# Reading a nanobody's interface with a bacterial mRNA interferase

A tyrosine sits almost at the end of our target, a bacterial mRNA interferase, and two aromatic rings of the starting nanobody lean against it. Beside this tail we find a helix, acidic at one end and hydrophobic further along, and a loop offering a leucine and exposed backbone.

Here is the target: MSSYLKLSVRQILSIKPSTPTINPQRGEIWWVNFDPSTGEEIKKTRPAVIITAPGMGRSQLKIVVPIIGWKPHYTKYLWMFKLSPSKTNGLTKESSADASQVKSISVQRFGKQIGIVTADELDNILAAVALVIGYNP

Here is the starting binder: QLQLVESGGGLVQPGGSLRLSCEASGFTFSRLFFGWYRQAPGKQRELVAFITRAGKTAYADSVKGRFTISRDNAKNTVYLQMNSLRPEDTAIYYCAALVVSSTVFGWYWGKGTPVTVSS

The two are predicted to dock like this:
Amino acid sequence: MSSYLKLSVRQILSIKPSTPTINPQRGEIWWVNFDPSTGEEIKKTRPAVIITAPGMGRSQLKIVVPIIGWKPHYTKYLWMFKLSPSKTNGLTKESSADASQVKSISVQRFGKQIGIVTADELDNILAAVALVIGYNP
Amino acid sequence: QLQLVESGGGLVQPGGSLRLSCEASGFTFSRLFFGWYRQAPGKQRELVAFITRAGKTAYADSVKGRFTISRDNAKNTVYLQMNSLRPEDTAIYYCAALVVSSTVFGWYWGKGTPVTVSS
Repeated sequence: MSSYLKLSVRQILSIKPSTPTINPQRGEIWWVNFDPSTGEEIKKTRPAVIITAPGMGRSQLKIVVPIIGWKPHYTKYLWMFKLSPSKTNGLTKESSADASQVKSISVQRFGKQIGIVTADELDNILAAVALVIGYNP
Repeated sequence: QLQLVESGGGLVQPGGSLRLSCEASGFTFSRLFFGWYRQAPGKQRELVAFITRAGKTAYADSVKGRFTISRDNAKNTVYLQMNSLRPEDTAIYYCAALVVSSTVFGWYWGKGTPVTVSS
């Protein structure tokens, strides 16, 4: 008789797959280490917004859009969305979401949560991603 | 359901102007992102101009300084003012709307309005 027949329902429910200690969610802004990188790929530790759809991913991967410091000439680029500091988003300076640097990354690259974007901010970032990947069926 | 109806296309001489209109119905207009796309015979469809919910605009390099996209939320209408038209601007012009919400992500297209720039 195997030991499995002696476990209670409560003990069985406590035996579950290992989960990460962090679980970044869509719309949250986190510090992310983008190094190592190559060429014009985003570098350094920077804020990033998670855009992974809810319920996607048994994997340890998240899809993010990096956030960089704002420059006036970004107004010319469809893939740049301006993010102003707010209490809820936790940014400390005028910034831009750079949809051209959208990237799948390991959860191991995540540091501390900074904040969360509004629904309207997220909608704009998703529109920018759609434009940069040419999704218009 | 969301519908887009273009108008204002036609035949025009080089150097002339046209104003395209796109009336949207069946969705909250202020929540839509809009673009004008064009497709010439034998070519891929290309983005001409785009406008966000808040009115930020961007343009293809080939039309910058000549074309202006705008929106009038009171009239549920998006415009493309086309100035200094060239023969290479000849194409079918499509109004497109992008819906982004918690439950919908989708592109919606008008039927197109032809523009011919010729002597």

Every structure and binding outcome here comes from computation rather than experiment. We number each chain sequentially, without an antibody numbering scheme, and compare each design with its parent, the best design so far.

## The binder's periphery

We begin with Y59D in CDR2 and V104R in CDR3, and for this variant we'd expect stronger binding than the parent's. Neither position keeps a steady contact with the target, before or after. Both trade an uncharged side chain for a charged one, but the contacts don't explain the gain. We carry both forward.

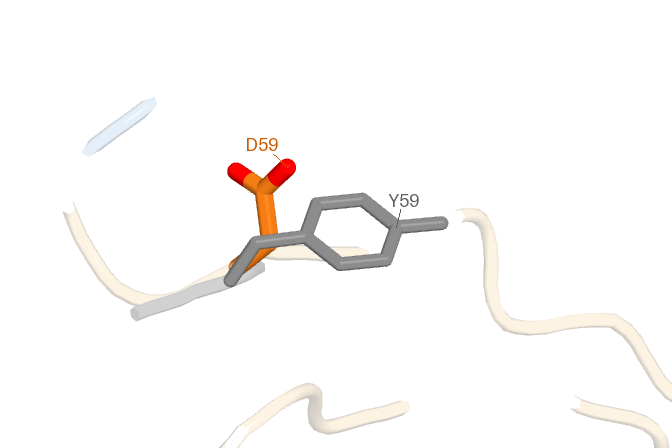
Y59D is shown with the old side chain gray and the new one orange; target residues, blue in the close-ups, are too distant to appear here. The close-ups each come from a single predicted structure, whose polar contacts are dashed; some don't hold up in repeat predictions, and the text doesn't count them.

## The target's tail and neighboring helix

Next come F33Y in CDR1 and W107E in CDR3, which on this prediction would make binding far weaker. In the parent, Phe33 rests against target Asp123, Asn124 and Ala127. Binder Trp107 covers target Leu131, Tyr135, Asn136 and Pro137, and hydrogen-bonds to the Tyr135 backbone. The variant can't be placed confidently on the target. Swapping a broad ring for a carboxylate plausibly costs that packing, though the added hydroxyl at 33 may also matter.

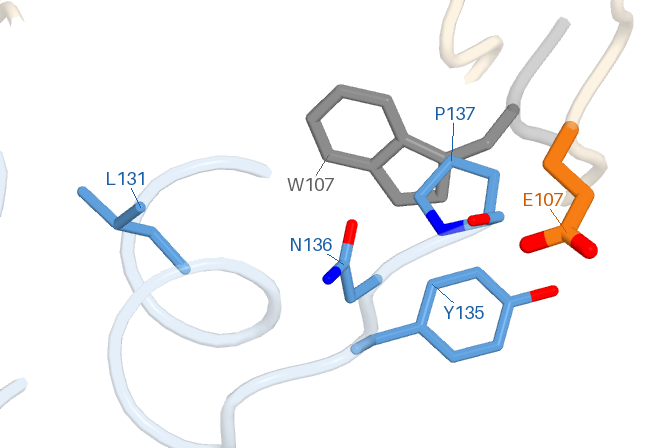
W107E is shown beside target Leu131, Tyr135, Asn136 and Pro137.

The design with V100K and W107H, modelled against the target, shows a large loss in affinity. Binder Val100, in CDR3, normally touches target Asp123 and Leu126. A lysine might pair with that aspartate, and histidine keeps a ring at 107, yet no reliable pose emerges. Perhaps the smaller, more polar ring covers the tail poorly, or lysine fits badly beside the leucine. We keep the parent.

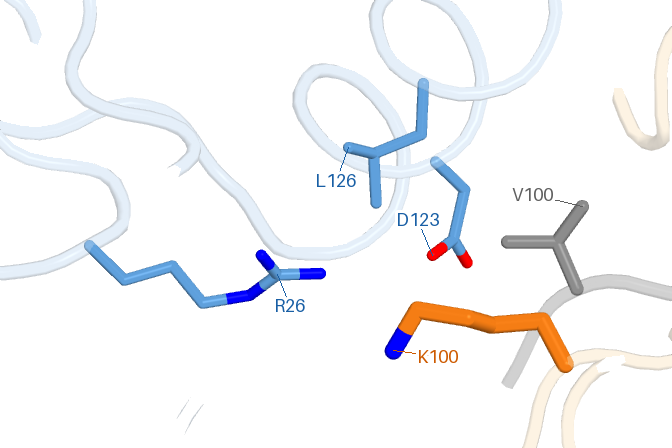
V100K appears with target Arg26, Asp123 and Leu126.

For R31Y with T52Q, we'd expect binding to be much weaker than the parent's. Arg31, in CDR1, forms salt bridges with target Asp120 and Asp123, whereas tyrosine holds no steady contact. In CDR2, Thr52 only grazes target Asn124, and glutamine reaches target Phe81. The lost charge pairing probably outweighs that new packing.

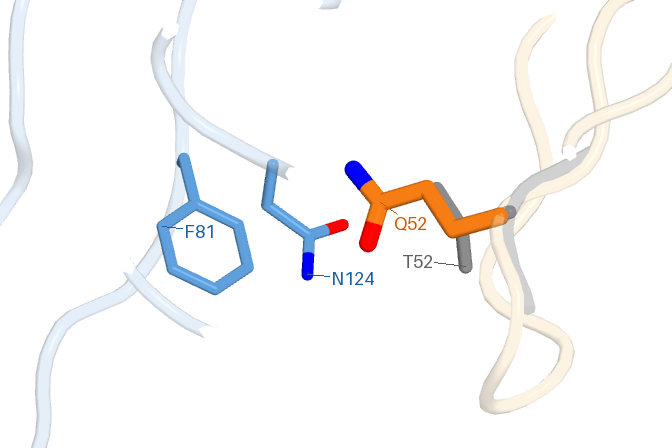
T52Q is drawn with target Phe81 and Asn124.

## The hydrophobic patch

On this prediction, F50W with L98I would weaken binding sharply. The parent's Phe50, in CDR2, lies against target Leu131, and its Leu98, in CDR3, against target Ala127. Both substitutions stay hydrophobic, but the variant has no trustworthy pose. Shape may be the issue, since tryptophan is bulkier and isoleucine branches closer to the backbone.

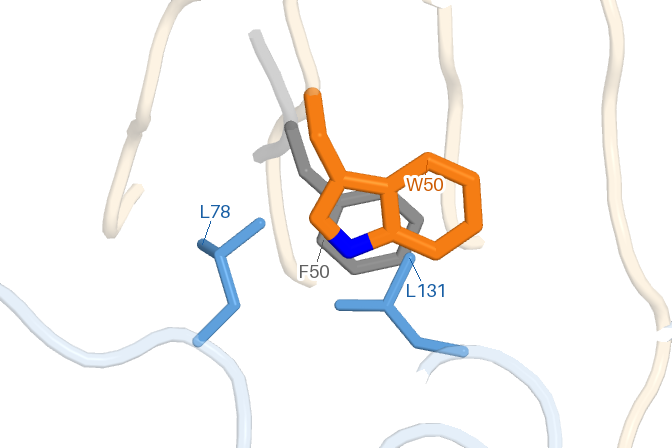
F50W is shown near target Leu78 and Leu131.

Now take F50P with T52A: a large computed loss in affinity. Proline removes the ring that meets target Leu131 and may distort the binder's strand, while alanine gives up a marginal contact with target Asn124. Proline is the likelier culprit, but without a dependable pose that remains an inference.

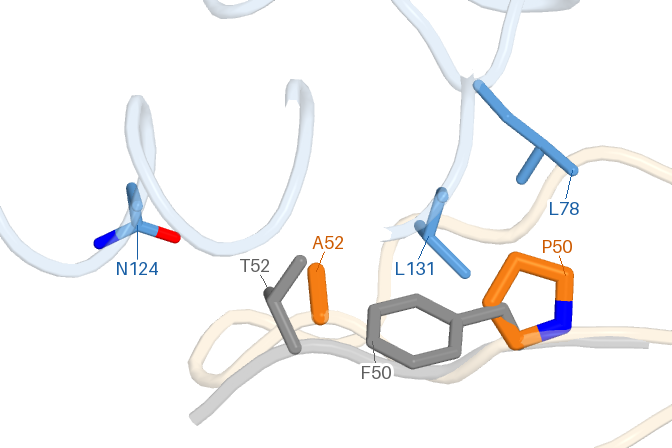
F50P and T52A are laid onto the parent's pose, with target Leu78, Asn124 and Leu131.

For T52Y with F105W, we'd expect binding on par with the parent's. Binder Tyr52 gains a hydrogen bond to the backbone of target Leu78. In CDR3, Trp105 keeps phenylalanine's contacts with target Ala130 and Tyr135 and adds Leu126. Meanwhile, binder Trp107 loses touch with target Leu131. The gains and the loss may cancel, and the parent stays.

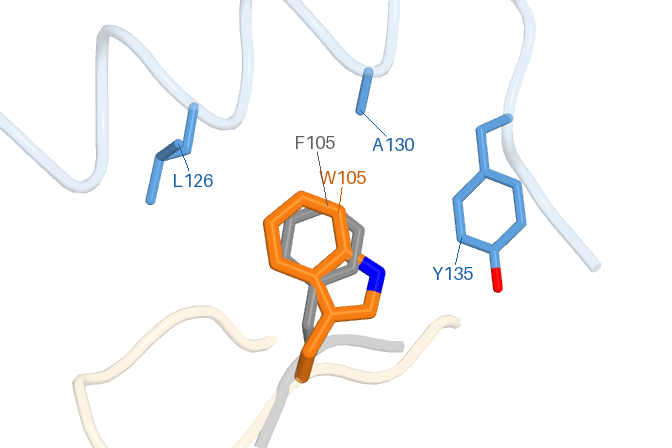
F105W appears with target Leu126, Ala130 and Tyr135.

A58N with W107F is predicted to make binding far weaker. The parent's Ala58, in CDR2, touches target Leu78, and the variant's placement is too uncertain to read new contacts. Phenylalanine at 107 is smaller than tryptophan and lacks its ring NH, so it may hold the target's tail less well. We can't separate that from the effect of Asn58.

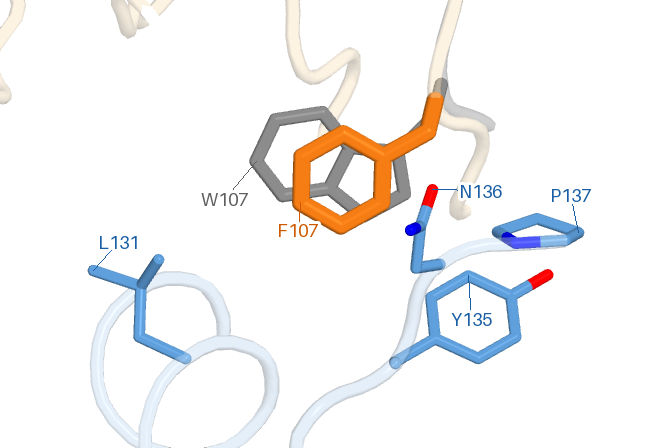
W107F is drawn against target Leu131, Tyr135, Asn136 and Pro137.

## CDR2 and the target's Leu78 loop

The design with T52R and A58N, modelled against the target, shows a gain in affinity. Where threonine just brushes target Asn124, Arg52 hydrogen-bonds to the backbone of target Leu78 and lies against Phe81. Binder Asn58 keeps alanine's contact with Leu78 and adds a hydrogen bond to the backbone of target Thr75. Longer side chains with hydrogen-bond donors seem to suit this exposed backbone. This design becomes the parent.

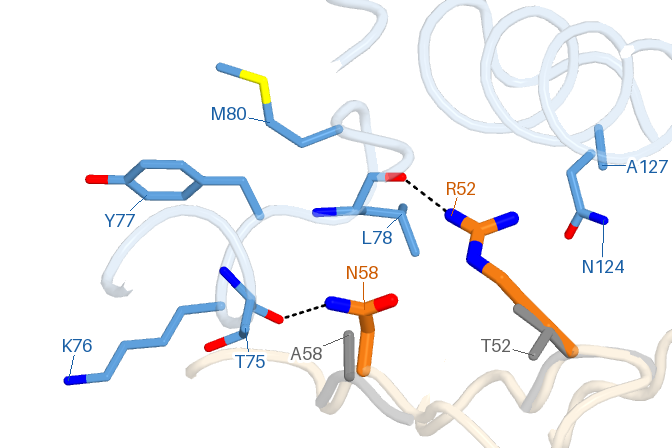
A58N and T52R are shown with target residues including Thr75, Leu78, Met80 and Asn124.

For R52T with R104V, both returns to starting residues, we'd expect much weaker binding than the parent's. No convincing pose is found. Binder Arg104 has no steady contact to lose, so we suspect the removal of Arg52 from target Leu78 and Phe81. Still, Arg104 arrived in a favorable pair and may contribute indirectly.

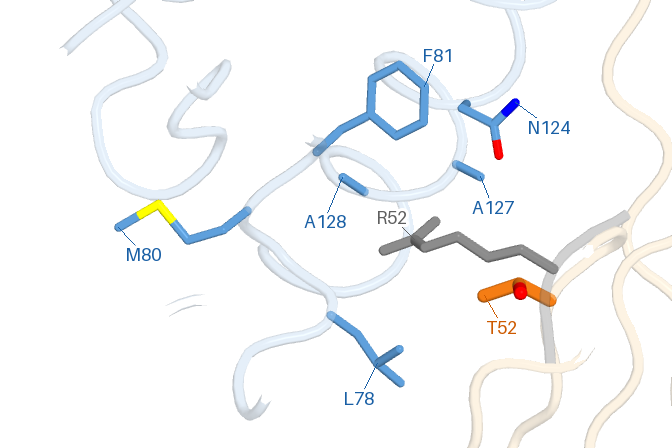
R52T appears with target residues including Leu78, Phe81 and Asn124.

On this prediction, R52T with A54E would also weaken binding greatly. Thr52 falls back to grazing target Asn124, and binder Asn58 loses its bond to the Thr75 backbone. Glu54 hydrogen-bonds to Asn124, where alanine has no steady contact, but apparently that doesn't compensate. Arg52 may help position Asn58, since every design pairing Asn58 with Thr52 fares poorly.

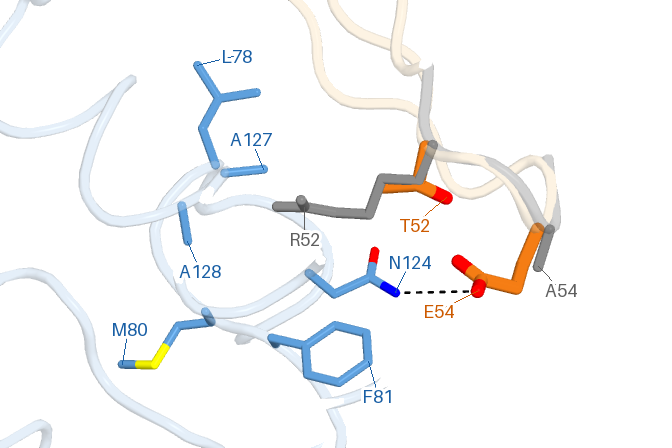
R52T and A54E are drawn near target Leu78, Met80, Phe81 and Asn124.

## Around the helix, from acidic end to tail

Consider R31K with F105Y: a large predicted loss in affinity. Lysine keeps the positive charge but not arginine's salt bridges to target Asp120 and Asp123, suggesting that the longer reach and forked tip of arginine matter. Binder Tyr105 retains the packing against target Ala130 and Tyr135 and adds a bond to the Tyr135 backbone. However, framework Arg45 loses its bond to the backbone of target Asn136.

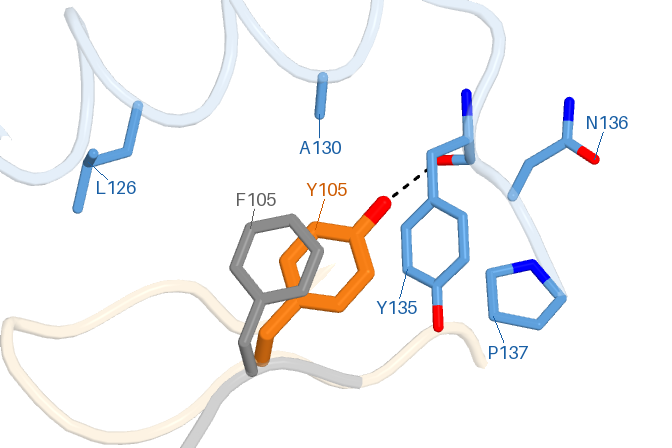
F105Y is shown with target Leu126, Ala130, Tyr135, Asn136 and Pro137.

For N58M with F105M, we'd expect binding far below the parent's. Binder Met58 touches target Tyr77 and Leu78 but gives up the Thr75 hydrogen bond. Met105 contacts target Leu126 and Ala130 but leaves Tyr135. Although binder Arg52 gains a bond to the target's Met80 backbone, framework Arg45 and Trp109 lose bonds to target Asn136 and Pro137, respectively. The hold on the tail appears to loosen.

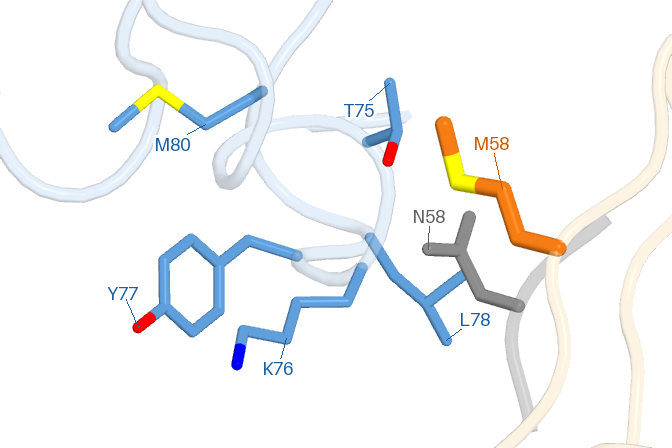
N58M appears beside target Thr75, Lys76, Tyr77, Leu78 and Met80.

R31S with R53F would, on this prediction, make binding much weaker. In the parent, both arginines form salt bridges with target Asp120 and Asp123, and Arg53, in CDR2, also rests against Asp123. The variant finds no reliable pose, plausibly because neither replacement can complement that negative charge.

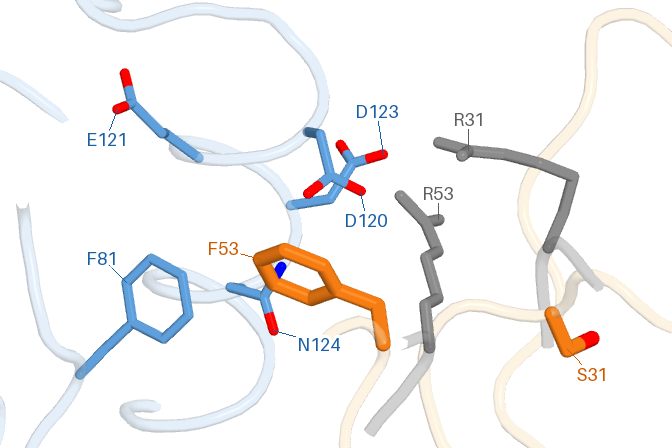
R53F and R31S are laid onto the parent's pose, with target Phe81, Asp120, Glu121, Asp123 and Asn124.

The design with A54E and T57A, both in CDR2, shows a computed gain in affinity. Unlike alanine, Glu54 lightly touches target Phe81 and Asn124. Ala57 drops threonine's faint contact with target Thr75, and binder Trp107 loses its packing against target Leu131. These contacts don't account for the improvement. We keep both substitutions.

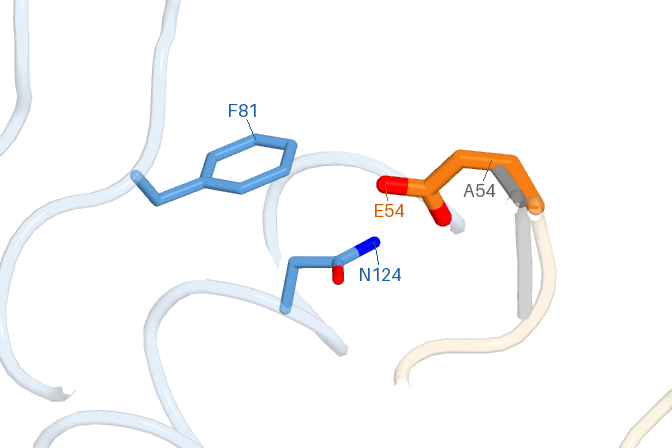
A54E is drawn with target Phe81 and Asn124.

## The whole interface

The best design overall carries T52R, A54E, T57A, A58N, Y59D and V104R. It is predicted to bind far more strongly than the starting nanobody, and its interface is modelled with confidence.

Here is its sequence: QLQLVESGGGLVQPGGSLRLSCEASGFTFSRLFFGWYRQAPGKQRELVAFIRREGKANDADSVKGRFTISRDNAKNTVYLQMNSLRPEDTAIYYCAALVVSSTRFGWYWGKGTPVTVSS

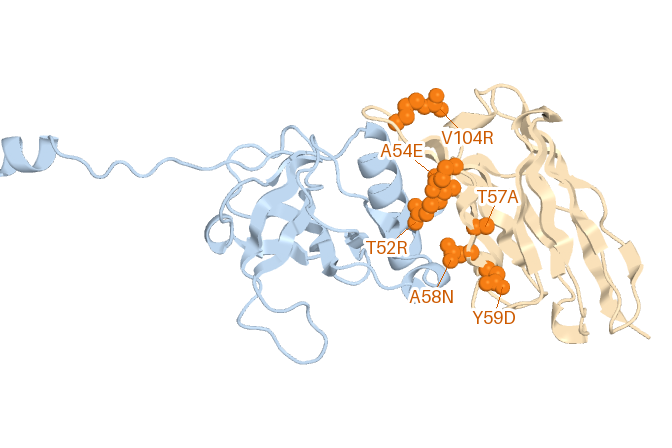
The final complex shows the target in pale blue and the binder in pale orange, with side chains that differ from the start as orange spheres.

So what does this target want? Our substitutions all come in pairs, so single-position preferences are inferences. At the helix's acidic end, the predictions favor binder arginines at 31 and 53, facing target Asp120 and Asp123. Along the helix, they favor keeping the binder's hydrophobic Phe33, Phe50, Leu98 and Val100. At the tail, they favor an aromatic ring at 105 and tryptophan at 107 around target Tyr135, supported by framework Arg45 and Trp109. Toward the target's backbone from Thr75 to Leu78, they favor the donors Arg52 and Asn58 together.

The predictions disfavor designs that remove those arginines, shrink Trp107 or reshape Phe50, even through conservative-looking substitutions. They favor adding hydrogen bonds at the loop while the salt bridges and the packing around target Tyr135 stay intact.